The binder, a nanobody, covered a patch of short strands and adjoining loops on a DUF4394 domain-containing protein from Euryarchaeota archaeon SM23-78. This surface consisted mostly of small aliphatic and uncharged polar residues.

Target sequence: MVVVAIDSSNIPRFLLTDANGVLQTFIPGINIATSGNVAVGVASTNVLAANANRRFAVFVNDSAAIIYLFFGTPAVLNQGIRLNALGGAYEINQTCLYTGQVTAIATAVGSNLTVTEG

Starting nanobody sequence: QVQLQESGGGLVQAGGSLRLSCAASGSTISNYDAGWYRQAPGKEREFVAAIASDGSTNYADSVKGRFTISRDNAKNTVYLQMNSLKPEDTAVYYCAVIRPGYPSSYYWGQGTQVTVSS

The predicted pose of the binder on its target:
């Protein structure tokens, strides 16, 4: 019995191994990322638009207030993902790859959230 | 650019009331979130109250039930009504505004002194 993969054109392909028969797999690296910041309001604030091509995102609370992240809308105080003041962080990655809109809400005015997306 | 000018501070006896005003110029702040902070001598600046552009409010636990934040968009002004004042409310009070969802839209006033005597 031979195991094959089928490509996006429905063509069967043999799996590539090295000289010792070890299966060669590759997860492409990320070579483009966008970093910025957003002021988070005391009502639900859009902080990252939906992006079907998202491979990761990192959020860091760069403020003295508490920020709550929410997957979707609206963000509500004391719900979702709490980012403690001065360095609370969350990462969207391959273990839970959420590609939708992210919103946030802060406990005080002057809240700053740094956002990196790739 | 937004310039903020606080007024209404002064000396008051414990149990008294003051109303602080924060007049904005340079741009309309109706789409901004606004807030009040205070800083007592030798202490870090702390959050007092915030009001979103949609009118929703949030307060520090130490002032709930005694302070009320409001806004008058026609006058481009934010208010803090302070009732039942205590000596521990003595501080310089600062107004701040942010434009939620945008970087670099963060403005502070110069502060107004509030002193509550026993």
């Amino acid at each position: 019995m031979v195991v094959v993969a089928i490509d996006s054109s429905n063509i069967p392909r043999f799996l590539l191994t090295d000289a010792n028969g070890v299966l060669q797999t590759f997860i492409p690296g990320i070579n483009i990322a966008t970093s910025g910041n957003v002021a988070v309001g005391v009502a639900s604030t859009n902080v990252l638009a939906a992006n079907a091509n998202r491979r990761f995102a990192v959020f860091v609370n760069d403020s003295a207030a508490i920020i709550y992240l929410f997957f979707g809308t609206p963000a509500v105080l004391n719900q979702g993902i709490r980012l403690n003041a001065l360095g609370g962080a969350y990462e969207i990655n391959q273990t839970c790859l959420y590609t939708g809109q992210v919103t946030a809400i802060a406990t005080a005015v002057g809240s700053n959230l740094t956002v990196t997306e790739g | 650019q937004v310039q903020l000018q606080e007024s209404g501070g002064g000396l008051v006896q414990a149990g008294g009331s003051l109303r602080l005003s924060c007049a904005a110029s340079g741009s309309t702040i109706s789409n901004y979130d606004a807030g009040w902070y205070r800083q007592a001598p030798g202490k870090e600046r702390e959050f007092v109250a915030a009001i979103a552009s949609d009118g929703s409010t949030n307060y520090a636990d130490s002032v709930k039930g005694r302070f009320t934040i409001s806004r008058d968009n026609a006058k481009n002004t934010v208010y803090l009504q302070m009732n039942s004042l205590k000596p521990e409310d003595t501080a310089v009070y600062y107004c701040a505004v942010i434009r939620p969802g945008y970087p670099s839209s963060y403005y502070w006033g110069q502060g107004t002194q509030v002193t509550v005597s026993s």

The strands contributed target residues N37–A39, T45, N46 and N112, and the loops contributed G41–A43, L77 and T107–S111. Numbering ran sequentially along each chain rather than by an antibody scheme. Every structure and binding outcome here was computed, and none was measured. Each mutant was built on and compared with the template, the best design up to that point.

## Mutant 1: Y102S

Y102S replaced an aromatic CDR3 residue with a small polar one. The starting nanobody had no reliable docking position, so Y102 had no assignable contacts. Computed against this template, the substitution was negative for binding. The mutant could not be placed reliably either, leaving the loss unexplained.

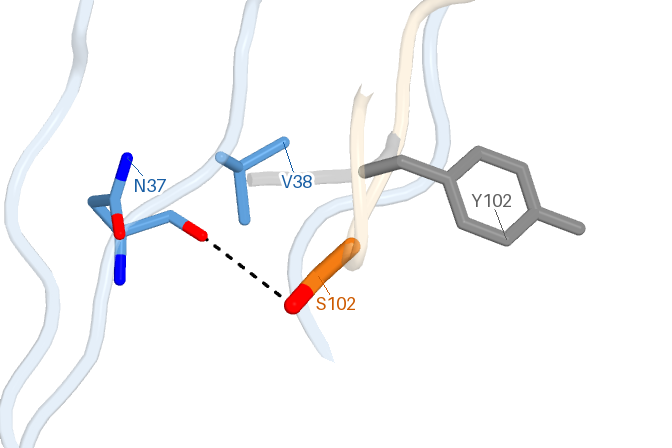
Y102S near target N37 and V38, with the old side chain gray, the new one orange and target residues blue. Here and below, any dashes link polar atoms that lie close in one sampled model; the text counts only contacts that most of the models share.

## Mutant 2: A50F/I51W

A50F/I51W put large aromatic side chains at adjacent CDR2 positions, neither with a known target partner. The mutant's predicted affinity decreased. Its placement remained uncertain, and the effects of the two rings could not be separated.

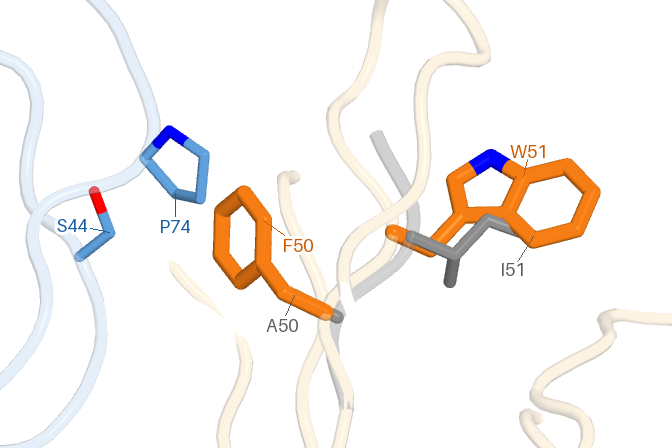
A50F/I51W with target S44 and P74, the old binder superimposed on the new pose.

## Mutant 3: D33W/Y102R

D33W/Y102R removed a negative charge from CDR1 and added a positive one to CDR3, again at positions without defined contacts. By prediction, this mutant may well bind less tightly than the template. No dependable binding mode emerged to explain why, and the starting sequence was kept.

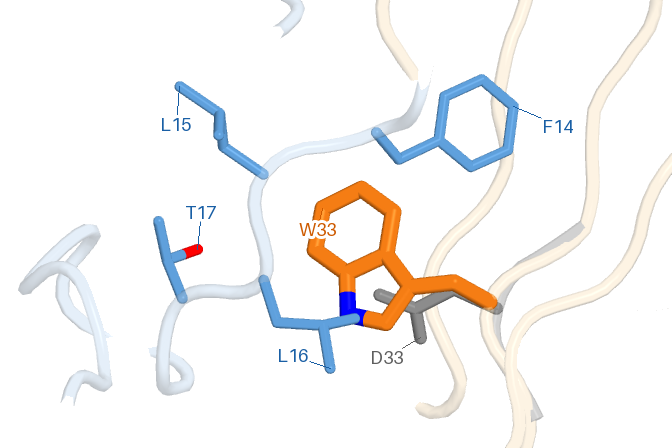
D33W with target F14, L15, L16 and T17, the old binder superimposed on the new pose.

## Mutant 4: A96I

A96I enlarged a small side chain at the base of CDR3, whose contacts were likewise undefined. Per the model, it probably boosted affinity by a large margin. The nanobody now docked in a well-defined position, with I96 packed against target V109. Isoleucine probably supplied a hydrophobic surface for this valine that alanine was too short to offer. The mutant became the template.

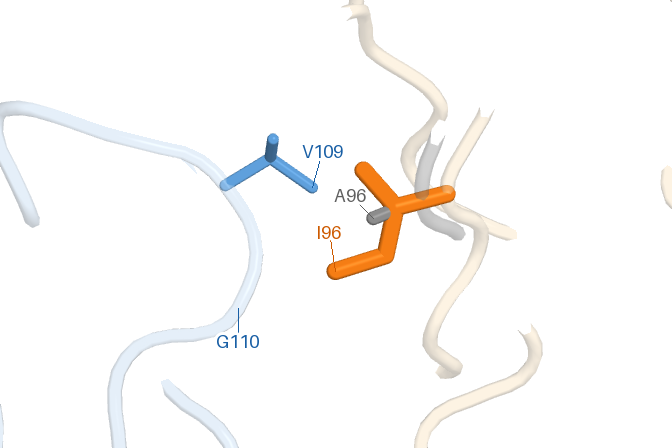
A96I beside target V109 and G110.

## Mutant 5: S56Y/Y102K

S56Y/Y102K altered CDR2 and CDR3. Binder S56 had only grazed target V42 and A43, while Y102 had formed a backbone-to-backbone hydrogen bond with target A39. Carrying both substitutions, the binder formed a much weaker predicted interaction than the template did, and its docking became uncertain. Lysine retains the backbone groups needed for that bond, so any harm at 102 was probably indirect, perhaps through loop shape. The bulk of Y56 could equally have been responsible.

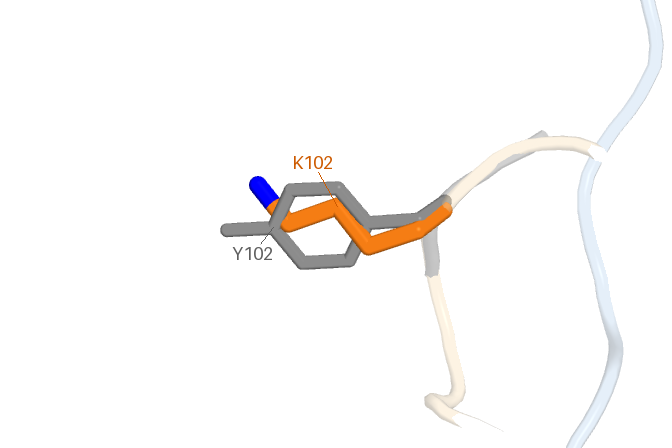
Y102K, with no target residue near enough to be drawn.

## Mutant 6: S104V

S104V replaced a CDR3 serine that had packed against target A39 and N112 and hydrogen-bonded to both, using the backbone of A39. The computed effect on binding was strongly negative, and no reliable pose remained. Valine lacks the hydroxyl and branches close to the backbone, so it may have given up polar contacts without having the shape or reach to compensate through packing.

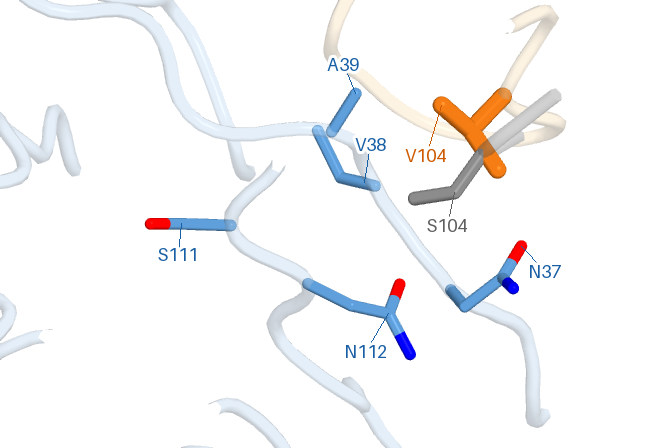
S104V, superimposed on the earlier design's pose, with target N37, V38, A39, S111 and N112.

## Mutant 7: D33M/N58S/G101L

D33M/N58S/G101L changed a residue in each CDR. Binder D33, N58 and G101 had hydrogen-bonded to the backbone of target V42, T107 and A39, respectively. Predicted affinity decreased sharply, and the nanobody no longer had a clear docking position. Methionine cannot reproduce aspartate's hydrogen bonding, serine is shorter than asparagine, and leucine restricts backbone angles open to glycine. Any of these might have contributed.

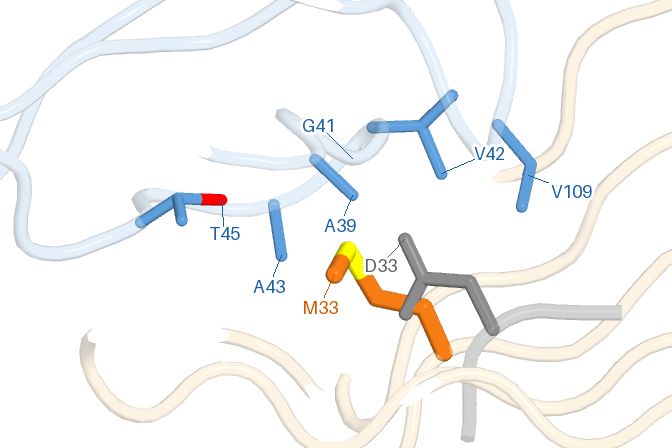
D33M with target A39, G41, V42, A43, T45 and V109.

## Mutant 8: N58F/I98R/Y102W

N58F/I98R/Y102W introduced three larger side chains. Binder N58 and Y102 had bonded to the backbone of target T107 and A39, and I98 in CDR3 had packed against A39 and G110. The model suggested that this mutant may well bind far less tightly than the template. It could not be placed with confidence. Plausible causes included the loss of the N58 amide and an arginine charge against a small nonpolar surface, though neither was tested alone.

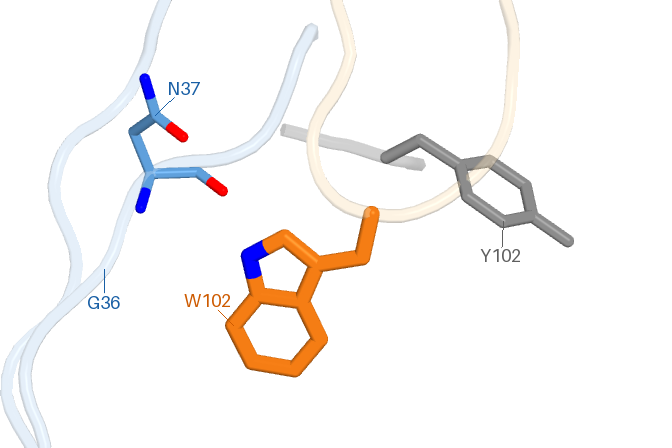
Y102W, superimposed on the earlier design's pose, with target G36 and N37.

## Mutant 9: D33N/N58R/Y106H

D33N/N58R/Y106H exchanged three hydrogen-bonding residues for other polar ones. Binder D33 and N58 had engaged the backbone of target V42 and T107, while Y106 in CDR3 had rested on G110 and bonded to its backbone. According to the model, the combination probably lowered affinity greatly, and the defined pose disappeared. Polarity alone seemed insufficient, perhaps because bonds to a target's backbone require particular lengths and donor or acceptor geometries.

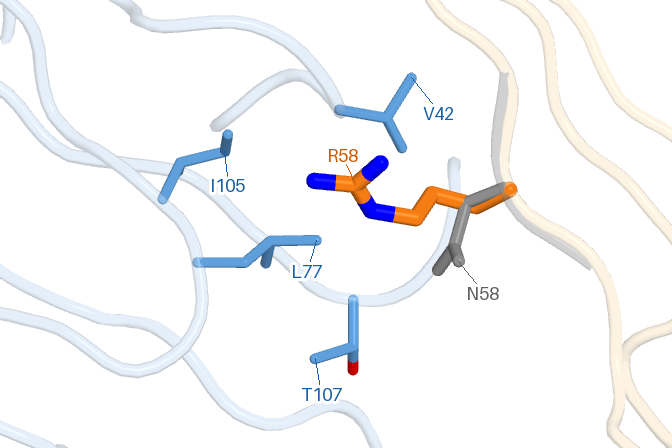
N58R, superimposed on the earlier design's pose, with target V42, L77, I105 and T107.

## Mutant 10: A34L/G35K

A34L/G35K enlarged two CDR1 residues that had each lightly brushed target V109. With these substitutions, the modelled interaction was far weaker than the template's, and the docking was unreliable. A long, charged lysine in place of glycine might have crowded the space around V109, although a contribution from leucine could not be excluded.

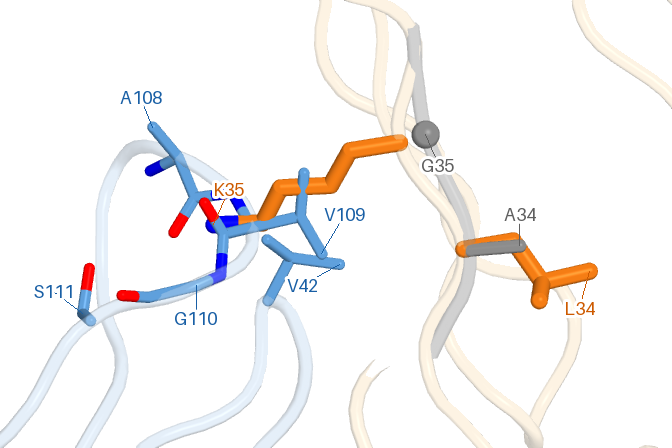
A34L/G35K, superimposed on the earlier design's pose, with target V42, A108, V109, G110 and S111.

## Mutant 11: P100V

P100V replaced a CDR3 proline that had lain against target G41. Computed against the template, it was strongly negative for binding. V100 still packed on G41, but the rest of the loop changed. Binder I98 traded its packing on target A39 for V109, and both Y102 and S104 lost their hydrogen bonds to the A39 backbone. The proline ring therefore probably held CDR3 in the shape needed to pair with that strand.

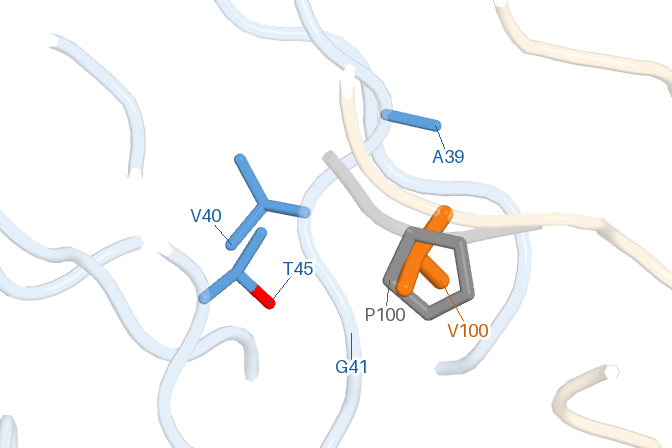
P100V with target A39, V40, G41 and T45.

## Mutant 12: T28S/I98S/S104L

T28S/I98S/S104L combined one CDR1 and two CDR3 substitutions. Binder T28 had made no persistent contact, I98 had packed against target A39 and G110, and S104 had packed against and hydrogen-bonded to A39 and N112. The mutant's predicted affinity increased, and it became the template.

S28 stayed clear of the target and S98 made only glancing contacts, while L104 packed across target A39, G110 and N112. Elsewhere, binder D33 gained packing on target V42 and V109, and N58 on L77, whereas binder Y37, F47 and A50 lost theirs on V109. Leucine reaches farther than the valine tried earlier and may have filled space vacated by I98, but no substitution could be credited individually.

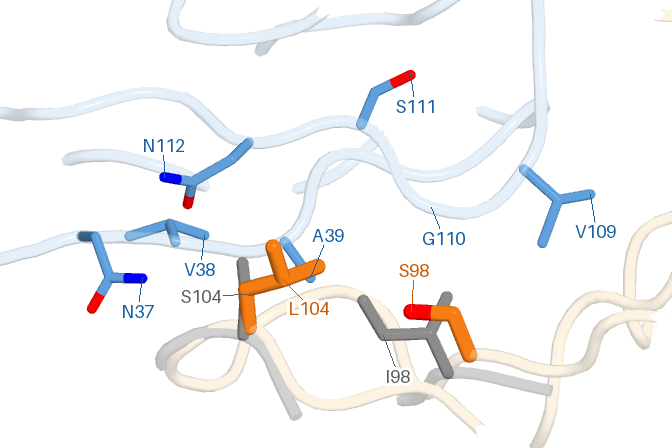
I98S and S104L with target N37, V38, A39, V109, G110, S111 and N112.

## Mutant 13: I51L/S98V/P103H

I51L/S98V/P103H altered three marginal contacts. Binder I51 had skimmed target V42, S98 had skimmed A39, V109 and G110, and P103 had skimmed N37–A39. In the prediction, this mutant appeared likely to bind much less tightly than the template.

L51 remained marginal, V98 packed on target V109 and G110, and H103 hydrogen-bonded to target N37. Binder Y37 and A50 regained packing on V109, while D33 and N58 lost the packing they had just acquired. The new contacts did not explain the decline, though removing a proline may have loosened CDR3.

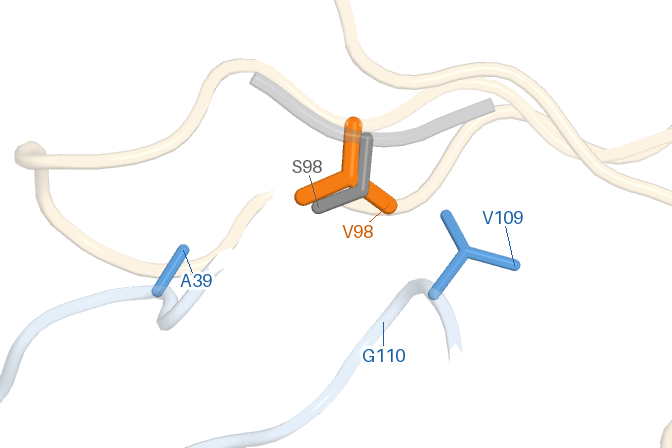
S98V with target A39, V109 and G110.

## Mutant 14: A34M

A34M lengthened a CDR1 side chain that had been in slight contact with target V109. Per the model, it probably did not alter affinity. M34 was just as peripheral, suggesting that its extra bulk pointed away from the interface. The substitution was not carried forward.

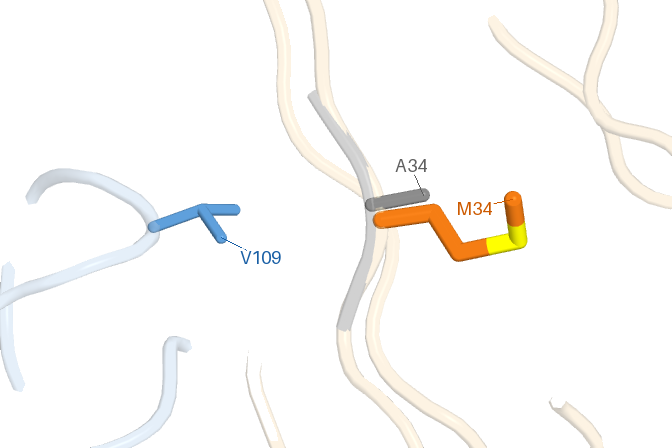
A34M near target V109.

## Mutant 15: Y102F/Y106N

Y102F/Y106N replaced two CDR3 tyrosines. Binder Y102 had paired its backbone with that of target A39, while Y106, in this template, only grazed G110. Carrying both, the binder formed a stronger predicted interaction, and the mutant became the template.

F102 kept the backbone bond, and N106 packed against G110 and hydrogen-bonded to its backbone. Binder A50 gained packing on target V109, while D33 lost packing on V42. The compact amide may have suited the exposed glycine backbone better than tyrosine did, but its effect was not separated from that of F102.

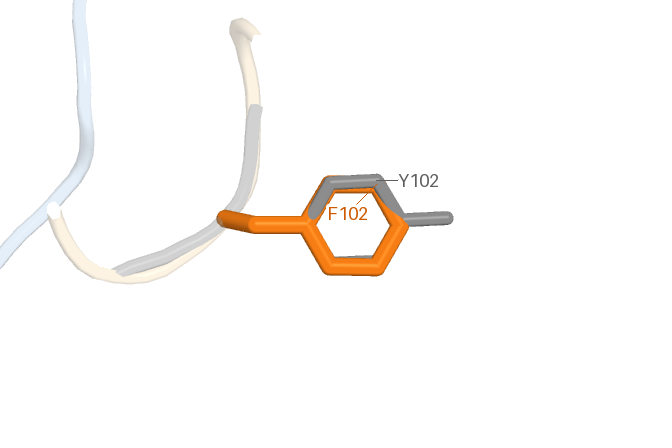
Y102F, with no target residue near enough to be drawn.

## Mutant 16: G35S/R99K/F102I

G35S/R99K/F102I changed one CDR1 and two CDR3 residues. Binder G35 and R99 had lightly touched target V109 and A39, respectively, and F102 had made the backbone bond to A39. The computed result was strongly negative for binding, with no trustworthy pose. Crowding at 35 or a change in loop shape from the branched isoleucine was plausible, but the cause remained unresolved.

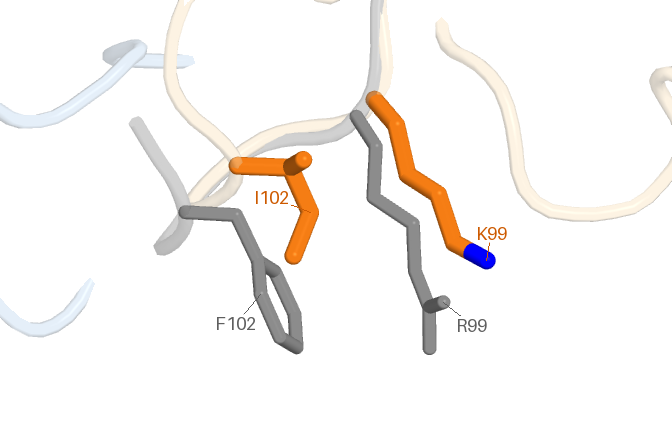
R99K and F102I, with no target residue near enough to be drawn.

## Final design and target preferences

The best design was mutant 15, carrying T28S/A96I/I98S/Y102F/S104L/Y106N. It had a confidently modelled interface and far better predicted binding than the starting nanobody.

Final nanobody sequence: QVQLQESGGGLVQAGGSLRLSCAASGSSISNYDAGWYRQAPGKEREFVAAIASDGSTNYADSVKGRFTISRDNAKNTVYLQMNSLKPEDTAVYYCIVSRPGFPLSNYWGQGTQVTVSS

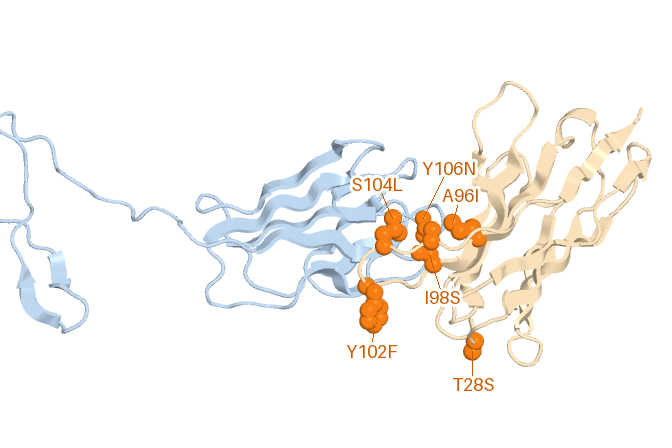
The final complex, with the target pale blue, the binder pale orange and side chains differing from the start shown as orange spheres.

The predictions favored hydrophobic packing around target V109, surrounded by hydrogen bonds to the target's backbone. Isoleucine at binder position 96 gave the only gain traced to a single substitution. Binder A50 and D33 also packed on V109, and framework F47 covered target T107 and A108. Binder D33, Y37, N58 and N106 bonded to the backbone of target V42, V109, T107 and G110, respectively, suggesting a need for polar groups of matching reach.

In CDR3, the predictions favored proline at 100, resting on target G41 and T45, followed by G101 and F102 pairing with the A39 backbone. Leucine at 104, accompanied by serine at 98, covered target A39, G110 and N112.

The clearest substitutions to avoid were valine at 100 and, in the I98 background, valine at 104. Mutants that replaced D33, N58 or G35, introduced lysine or arginine, or put anything other than phenylalanine or tyrosine at 102 also had weaker predicted binding. Nearly all of those carried several substitutions, so these warnings were less certain.